# Reading a minibinder interface on a DUF2750 protein

A tryptophan on a helix was the landmark of this site on a DUF2750 domain-containing protein from the Alteromonas/Salinimonas group. Near it lay two aspartates and a long loop with backbone available for hydrogen bonding. The binder was a 72-residue minibinder.

Target sequence: MFPETVTPSLSEAVLLQAAKLTPEERLELFLQYVGKANALWTLAGESGFIMLEPEDESSEDNIGALLPIWPHQDLIGLWSRAQETGASPTSIDLEDFINTWLPGLATNDVALVVCPVGEDQTGMVLSANELLQSLTEEAR

Starting binder: NIRYDKNLTKKEAEELREELKKEFIEELKKEKDPNAKGLLVVILKYKDENGKERKLRHAFYYKNGEESGAYQ

Computed backbone of the complex, before any changes:
């Protein structure tokens, strides 16, 4: 069972349970947990925060990227591609995410992939405006 | 932040990225708010050594005139 309170680390049993959730369940988990933690996690390296190529074909328009995000840093290790990036888990304050990141990501056509796990997987993909709306509704 | 669609080499794309970062931080410094924050998204197309099209995709978060969250 995923912790109901903010914890600095997750047990192996919790990690295994999280890895079995559907993308929709991981999105719900993300929304609930980040509201309590007031922060979320992504990956950053020497050249800034890492973004991924979209899986869909917008091949003619080269604007577009996905920002991977997680509710807890320990979940990043469940994503098989995390090690290949050479980047480190980096937190983003939820207030900064809502007020600066999501508006900027929306303007640049960057969507979010929420809590990707597994070998070749993705989580739910939301536009920045869709995620902003969901975070705002959760916080009421 | 939408400067792309040239036949850039990787080195040229990296140089443009750094120029865009410099310009962005200079614009933030013009704001009088000491808590000025900004997100810069850089997506630049280039050709690698084998002629294959590649893209740089990086985001930079700035807070108080300094880059925040990046590994040193």
């Amino acid at each position: 069972m995923f912790p109901e309170t903010v914890t600095p680390s997750l047990s192996e049993a919790v990690l295994l349970q999280a890895a079995k959730l559907t993308p929709e369940e991981r999105l719900e988990l993300f929304l609930q947990y980040v509201g309590k933690a007031n922060a979320l996690w992504t990956l950053a390296g020497e050249s800034g925060f890492i973004m991924l190529e979209p899986e869909d074909e917008s091949s003619e328009d080269n604007i577009g990227a996905l920002l991977p995000i997680w509710p807890h840093q320990d979940l990043i290790g469940l994503w098989s591609r995390a090690q290949e990036t050479g980047a480190s888990p980096t937190s983003i304050d939820l207030e900064d995410f809502i007020n600066t990141w999501l508006p900027g990501l929306a303007t640049n056509d960057v969507a979010l992939v929420v809590c990707p796990v597994g070998e070749d997987q993705t989580g739910m993909v939301l536009s920045a405006n869709e995620l902003l709306q969901s975070l705002t509704e959760e916080a009421r | 932040n939408i400067r792309y669609d040239k036949n850039l080499t990787k080195k040229e794309a990296e140089e443009l990225r750094e120029e865009l970062k410099k310009e962005f931080i200079e614009e933030l410094k013009k704001e009088k708010d000491p808590n000025a924050k900004g997100l810069l998204v850089v997506i630049l197309k280039y050709k690698d050594e084998n002629g294959k099209e590649r893209k740089l995709r990086h985001a930079f978060y700035y807070k108080n005139g300094e880059e925040s969250g990046a590994y040193q």

All structures and outcomes here were computed, and none was measured in an experiment.

In the starting model, binder L39 on strand 2 and Y61 on strand 3 lay against that tryptophan, target W101. Strand 3 also followed the target loop, with a backbone hydrogen bond joining binder A59 to target F49. Binder K37 formed a salt bridge with target D96, and binder K63 with target D93 and D96.

Each design was made from the best one so far, the incumbent, and compared with it. Mutations always refer to the binder, as do residues not marked as the target's.

## Strand 3 and the loop beyond it

The N1T/F60S/G69N design was predicted to be a weaker binder than the incumbent. F60 on strand 3 had covered target S47 and G48, whereas serine only grazed target F49, and V41 and R57 lost their packing against target M51. Positions 1 and 69 kept their faint contacts. Removing a flat ring from the target loop was a plausible cost, though it was not tested alone.

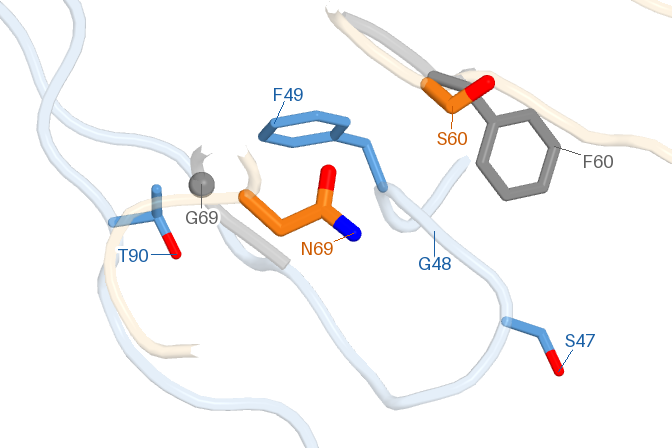
G69N and F60S near target S47, G48, F49 and T90, with old side chains gray, new ones orange and target residues blue. Each close-up shows one of several predicted models, with close polar atoms joined by dashes; the description keeps to bonds found in a majority of the models.

Adding E67D/Y71Q was expected to weaken binding. In the binder's terminal loop, Y71 had rested on target G45 and E46, and E67 had brushed target G48. Neither replacement held a steady contact. Farther away, V41 left target M51 and R57 lost its salt bridge to target E53, so the cost may have been partly indirect.

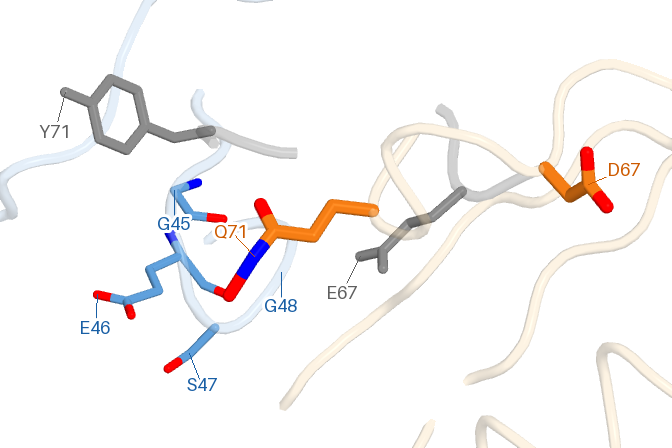
Y71Q and E67D beside target G45 to G48, with the old binder laid onto the new pose.

## The face against the target helix

L39F/G69A left the binder much weaker in the prediction. L39 had fitted against target W101, G104 and L105, while G69 lightly touched target A44, F49 and T90. The variant could not be placed reliably on the target. Both mutations added bulk, which suggested crowding, but there were no trustworthy new contacts to confirm it.

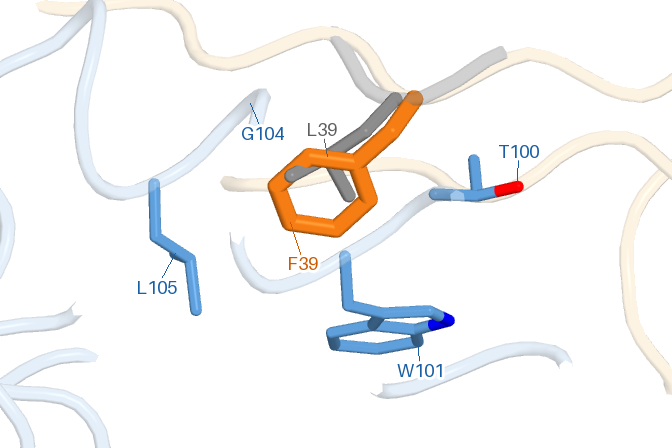
L39F with target T100, W101, G104 and L105.

With I43Q/Y61V in place, the binder was predicted to bind far worse. I43 on strand 2 had touched target G64, and Y61 had lain across target D96, T100 and W101 while hydrogen bonding to the aspartate. No dependable complex emerged. Valine lacks the reach of an aromatic ring and glutamine makes a nonpolar contact polar, so either could have contributed.

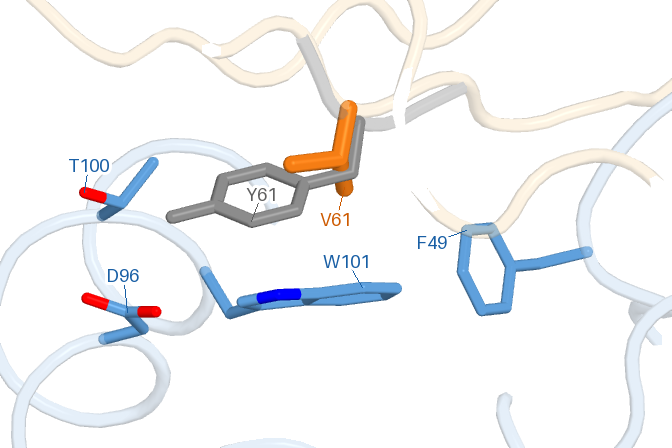
Y61V with target F49, D96, T100 and W101.

## The central strands, from target S47 to W101

The N1S/H58N design's predicted affinity increased, and it became the incumbent. Asparagine on strand 3 did what histidine had done, lying against target S47 and hydrogen bonding to its backbone. S1 gave up a faint contact with target N108, and Y71 stopped packing against target E46. These contacts did not explain the gain.

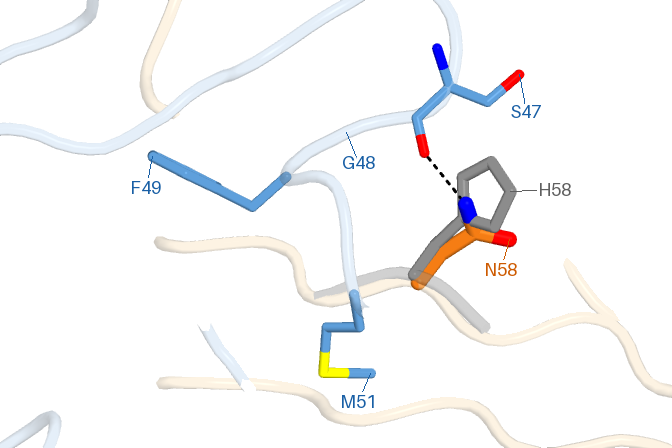
H58N with target S47, G48, F49 and M51.

The L39F/I43T/N58H design was modelled as a far weaker binder than the incumbent, with no reliable bound arrangement. It enlarged the leucine facing target W101, shortened the isoleucine on target G64 and restored histidine beside target S47. L39F had now appeared in two large losses, which cast suspicion on it without isolating it.

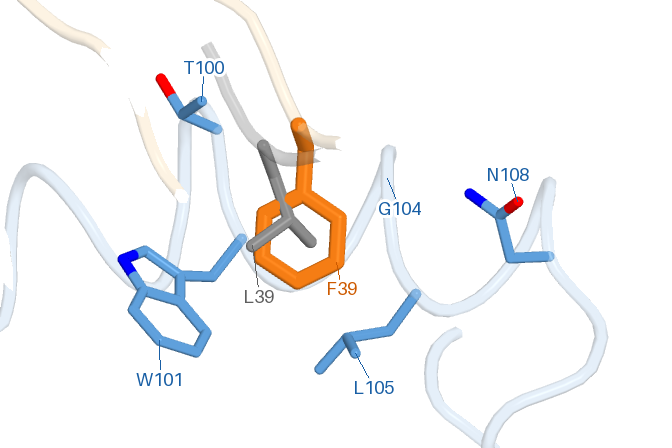
L39F among target T100, W101, G104, L105 and N108.

Adding I2V/Y61F was predicted to tighten binding, and both mutations were carried forward. Position 2 made no lasting target contact in either form. F61 kept the ring's packing on target D96, T100 and W101 without the hydrogen bond, and R17 gained a hydrogen bond to target S47. The tyrosine hydroxyl thus seemed dispensable, perhaps because its bond did not repay the cost of taking it out of water.

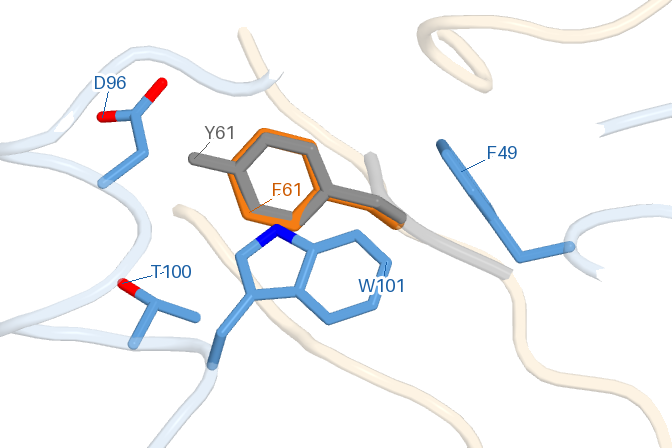
Y61F with target F49, D96, T100 and W101.

## Around target M51

R17I/R57V left the binder weaker by prediction. Isoleucine on helix 1 could not keep the hydrogen bond to target S47. R57 had stretched across target M51, E53 and A65 and bonded to the backbone of target G64, whereas valine reached only the methionine. K55 picked up packing on target E53, apparently too little to compensate.

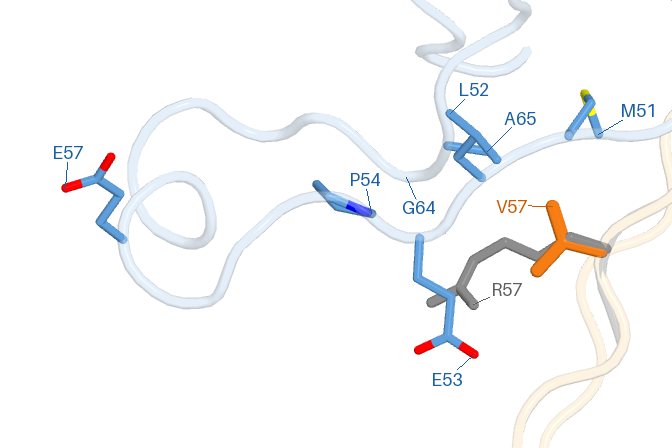
R57V with target M51 to P54, E57, G64 and A65.

With S1Q/A59Y in place, computed binding was far worse, and the binder found no convincing placement. S1 had been free of steady contacts, but A59 sat against target M51 while its backbone bonded to target F49. Such close pairing probably left no room for tyrosine, making it the likelier cause.

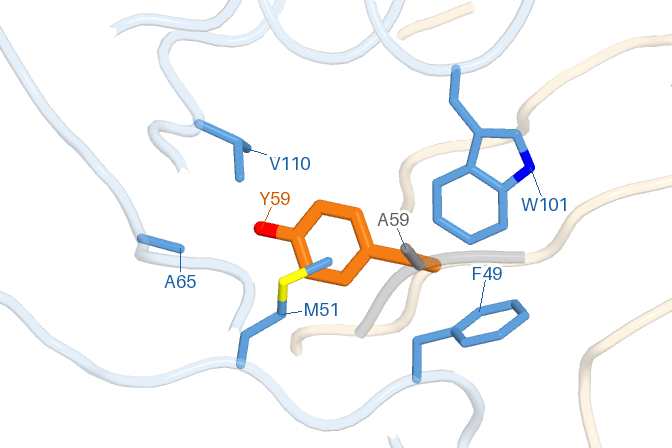
A59Y with target F49, M51, A65, W101 and V110.

The K37L/V41F/K55E design's predicted affinity fell sharply. V41 on strand 2 had touched target M51 and N108, and phenylalanine added target G104, L105 and V110. However, L39 lost target G104 and L105, as though displaced by its larger neighbour. L37 traded the salt bridge with target D96 for packing on target T100, and E55, though it made no steady contact, brought negative charge toward an acidic target. Extra contacts at one position did not ensure a better interface.

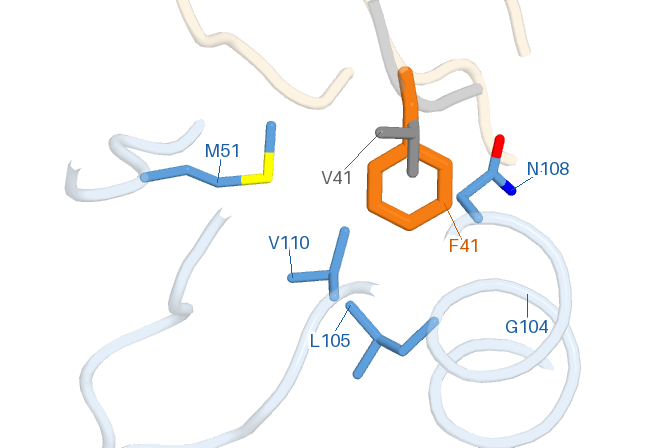
V41F with target M51, G104, L105, N108 and V110.

## The target loop from G45 to P54

The K21R/K55R/R57P design was predicted to be a stronger binder than the incumbent and replaced it. Neither lysine had held a steady contact. Now R21 on helix 1 bonded to the backbone of target E46, while R55 lay on target P54, bonded through its own backbone to target E53, and hydrogen bonded to the backbones of target I63 and G64.

P57 gave up arginine's contacts with target E53 and G64 and settled against target M51, L52 and A65. R54 gained a salt bridge to target E53 and I43 reached target A65, although N58 lost its packing on target S47. Compact, rigid proline may have let the neighbouring arginines engage the loop.

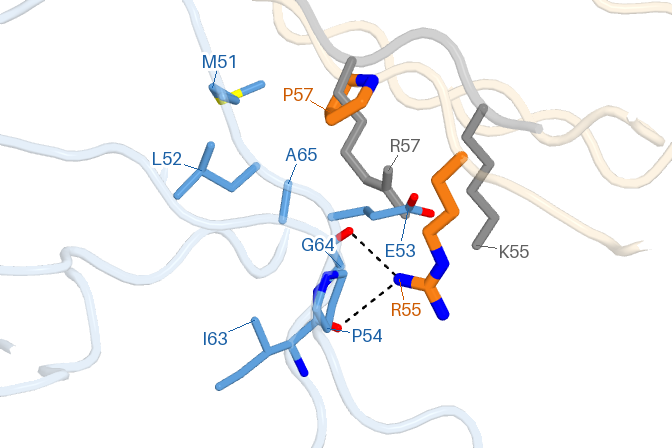
R57P and K55R with target M51 to P54 and I63 to A65.

Adding E18K/Y71S made no appreciable difference to predicted binding, so the incumbent stayed. Position 18 on helix 1 had no steady target contact with either charge. Y71 by now only grazed target E46, so serine, which lost that touch, presumably gave up little.

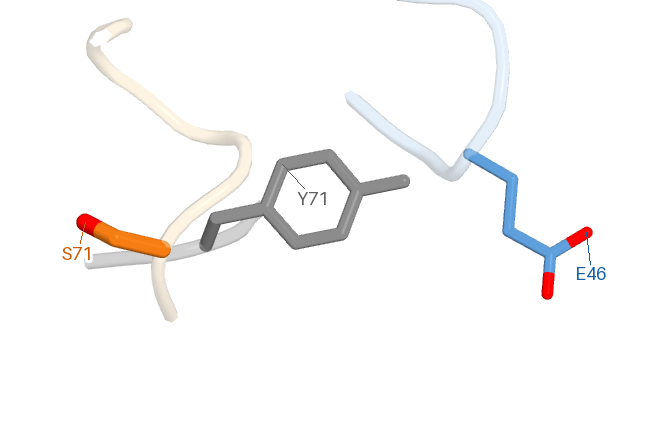
Y71S beside target E46.

R55K/P57R left a weaker binder in the model. Lysine lost the hydrogen bonds of R55 and merely brushed target E57. The restored binder R57 bonded to the backbone of target G64 and formed a salt bridge with target E57, but R54 lost its bridge to target E53 and I43 left target A65. Because R21 remained, this reversal supported the value of R55 and P57 as a pair, without separating them.

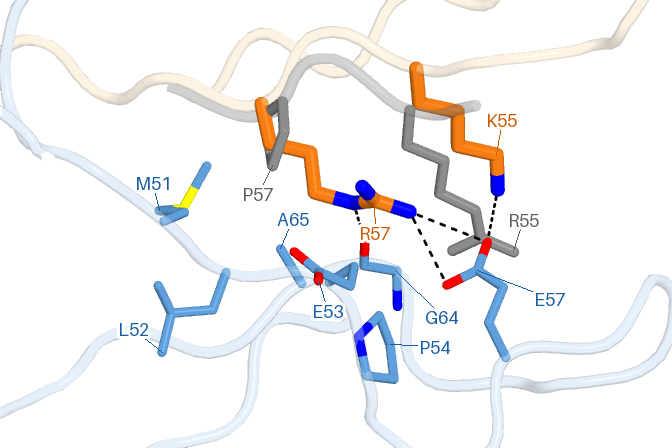
P57R and R55K with target M51 to P54, E57, G64 and A65.

## The sheet and its flanking loop

With V41Q/G69W in place, the binder was expected to bind far worse, and no trustworthy complex was obtained. V41 had packed against target N108, and G69 had skimmed target A44, F49 and T90. A longer polar side chain may have suited the sheet poorly, or tryptophan may have crowded the loop.

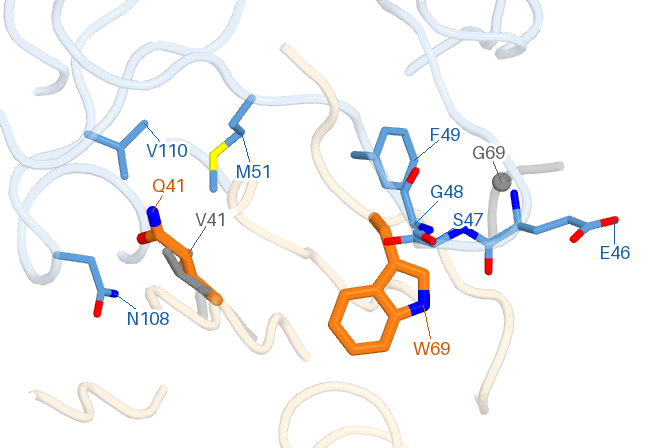
G69W and V41Q near target E46 to F49, M51, N108 and V110, with the variant laid onto the earlier design's pose.

The F60Q/K63Q design's computed affinity decreased greatly. Q60 exchanged the ring's packing on target S47 and G48 for a hydrogen bond to the backbone of that serine. Q63 lost the salt bridges to target D93 and D96, and R21 lost its bond to target E46. Glutamine supplies neither an aromatic surface nor a charge, and either absence could have mattered.

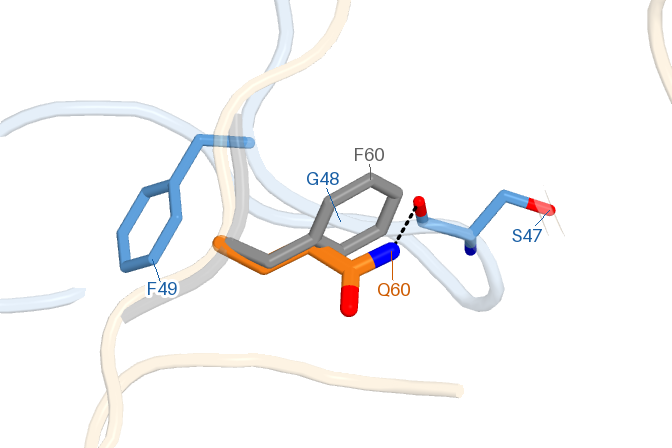
F60Q with target S47, G48 and F49.

The L39F/A59G design was predicted to bind about as well as the incumbent, which was retained. F39 kept target W101 and L105 and exchanged target G104 for T100. G59 preserved the backbone bond to target F49 but lost alanine's packing on target M51 and W101. Since both positions bordered the tryptophan, removing a methyl group may have made room for the ring. The earlier L39F designs had retained A59, though they also differed elsewhere.

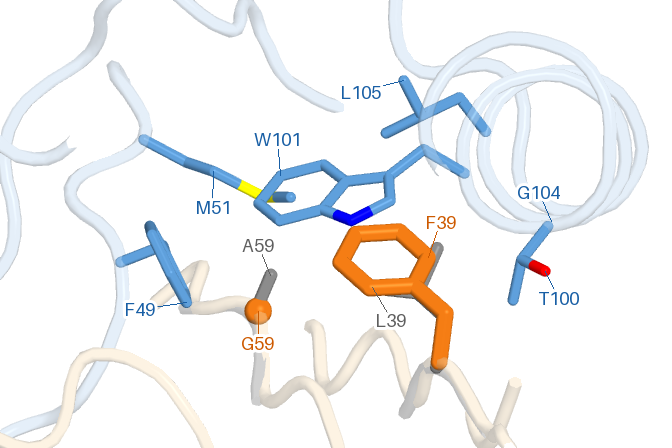
L39F and A59G with target F49, M51, T100, W101, G104 and L105.

Adding E66K/S68Q/Y71S left expected binding essentially unchanged, and the mutations were not kept. Position 66 stayed out of steady contact, position 68 still grazed target F49, and S71 lightly touched target G45 and E46. P57 lost its packing on target L52 at no evident cost. These loop side chains seemed peripheral.

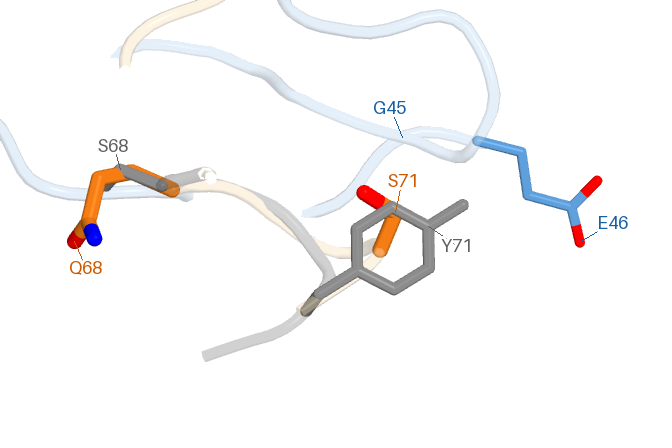
Y71S and S68Q with target G45 and E46.

## The tryptophan and the neighbouring aspartates

L39Y/K63Y left the binder far weaker in the prediction, without a credible bound position. One tyrosine put a large, polar-tipped ring where leucine had met target W101, G104 and L105, with A59 still present. The other removed the charge facing target D93 and D96. Crowding and lost attraction were both reasonable explanations.

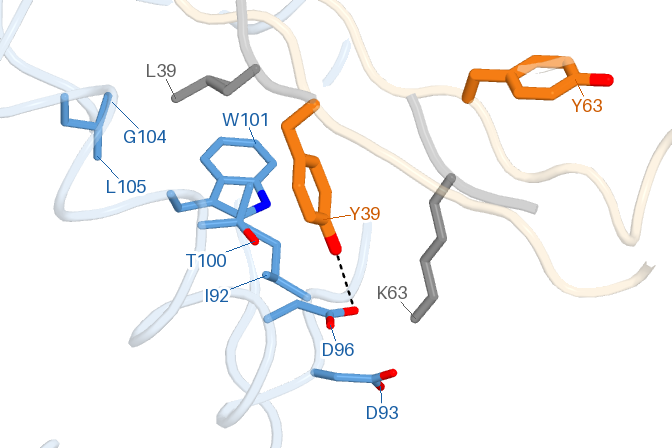
L39Y and K63Y with target D93, D96, T100, W101, G104 and L105.

With L39V/K63Q in place, the binder was predicted to bind much worse. The shorter valine touched target T100, W101 and G104 but no longer reached target L105, and Q63 again lost both salt bridges. Every design that replaced K63 had suffered a large predicted loss, which pointed to its charge, although each had carried another interface mutation.

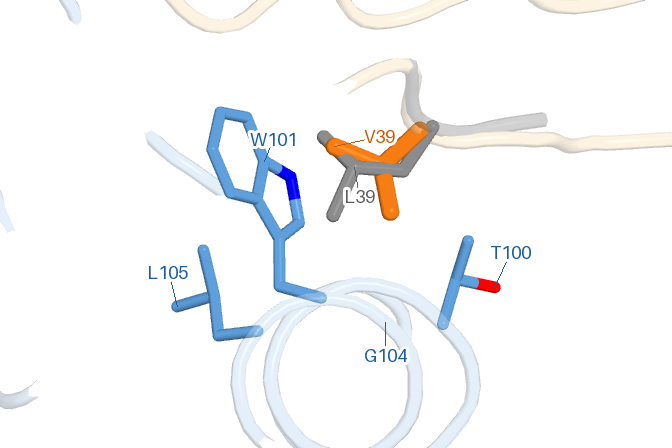
L39V with target T100, W101, G104 and L105.

## The whole interface

The best design carried N1S/I2V/K21R/K55R/R57P/H58N/Y61F. It was predicted to bind far better than the start, and its interface was modelled with confidence. In that model, R3 on strand 1 also bonded to the backbone of target N108 and formed a salt bridge with target D109.

Final binder: SVRYDKNLTKKEAEELREELRKEFIEELKKEKDPNAKGLLVVILKYKDENGKERRLPNAFFYKNGEESGAYQ

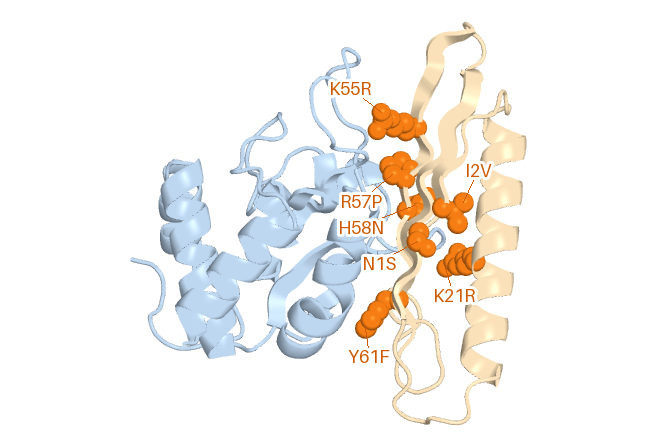
The whole final complex, with the target pale blue, the binder pale orange and side chains that differ from the start as orange spheres.

The predictions favored a closely fitted nonpolar centre around target W101 and M51: leucine at binder position 39, valine at 41, alanine at 59 and phenylalanine at 61. Along the target's loops, they favored backbone pairing through A59, a ring at 60 over target S47 and G48, and R55 together with P57, supported by I43. Asparagine at 58 and arginine at 21 supplied hydrogen bonds to the target backbone, though neither was tested alone.

Around that centre, the predictions favored positive side chains facing the target's acids, especially K63 at target D93 and D96, joined by binder K37 and R54. Designs fared poorly when they removed the K37 or K63 charge, stripped the ring from 60 or 61, or enlarged 39, 41 or 59 without making room. Positions 18, 66, 68 and 71 tolerated the changes tried on the best design and appeared to offer the most freedom.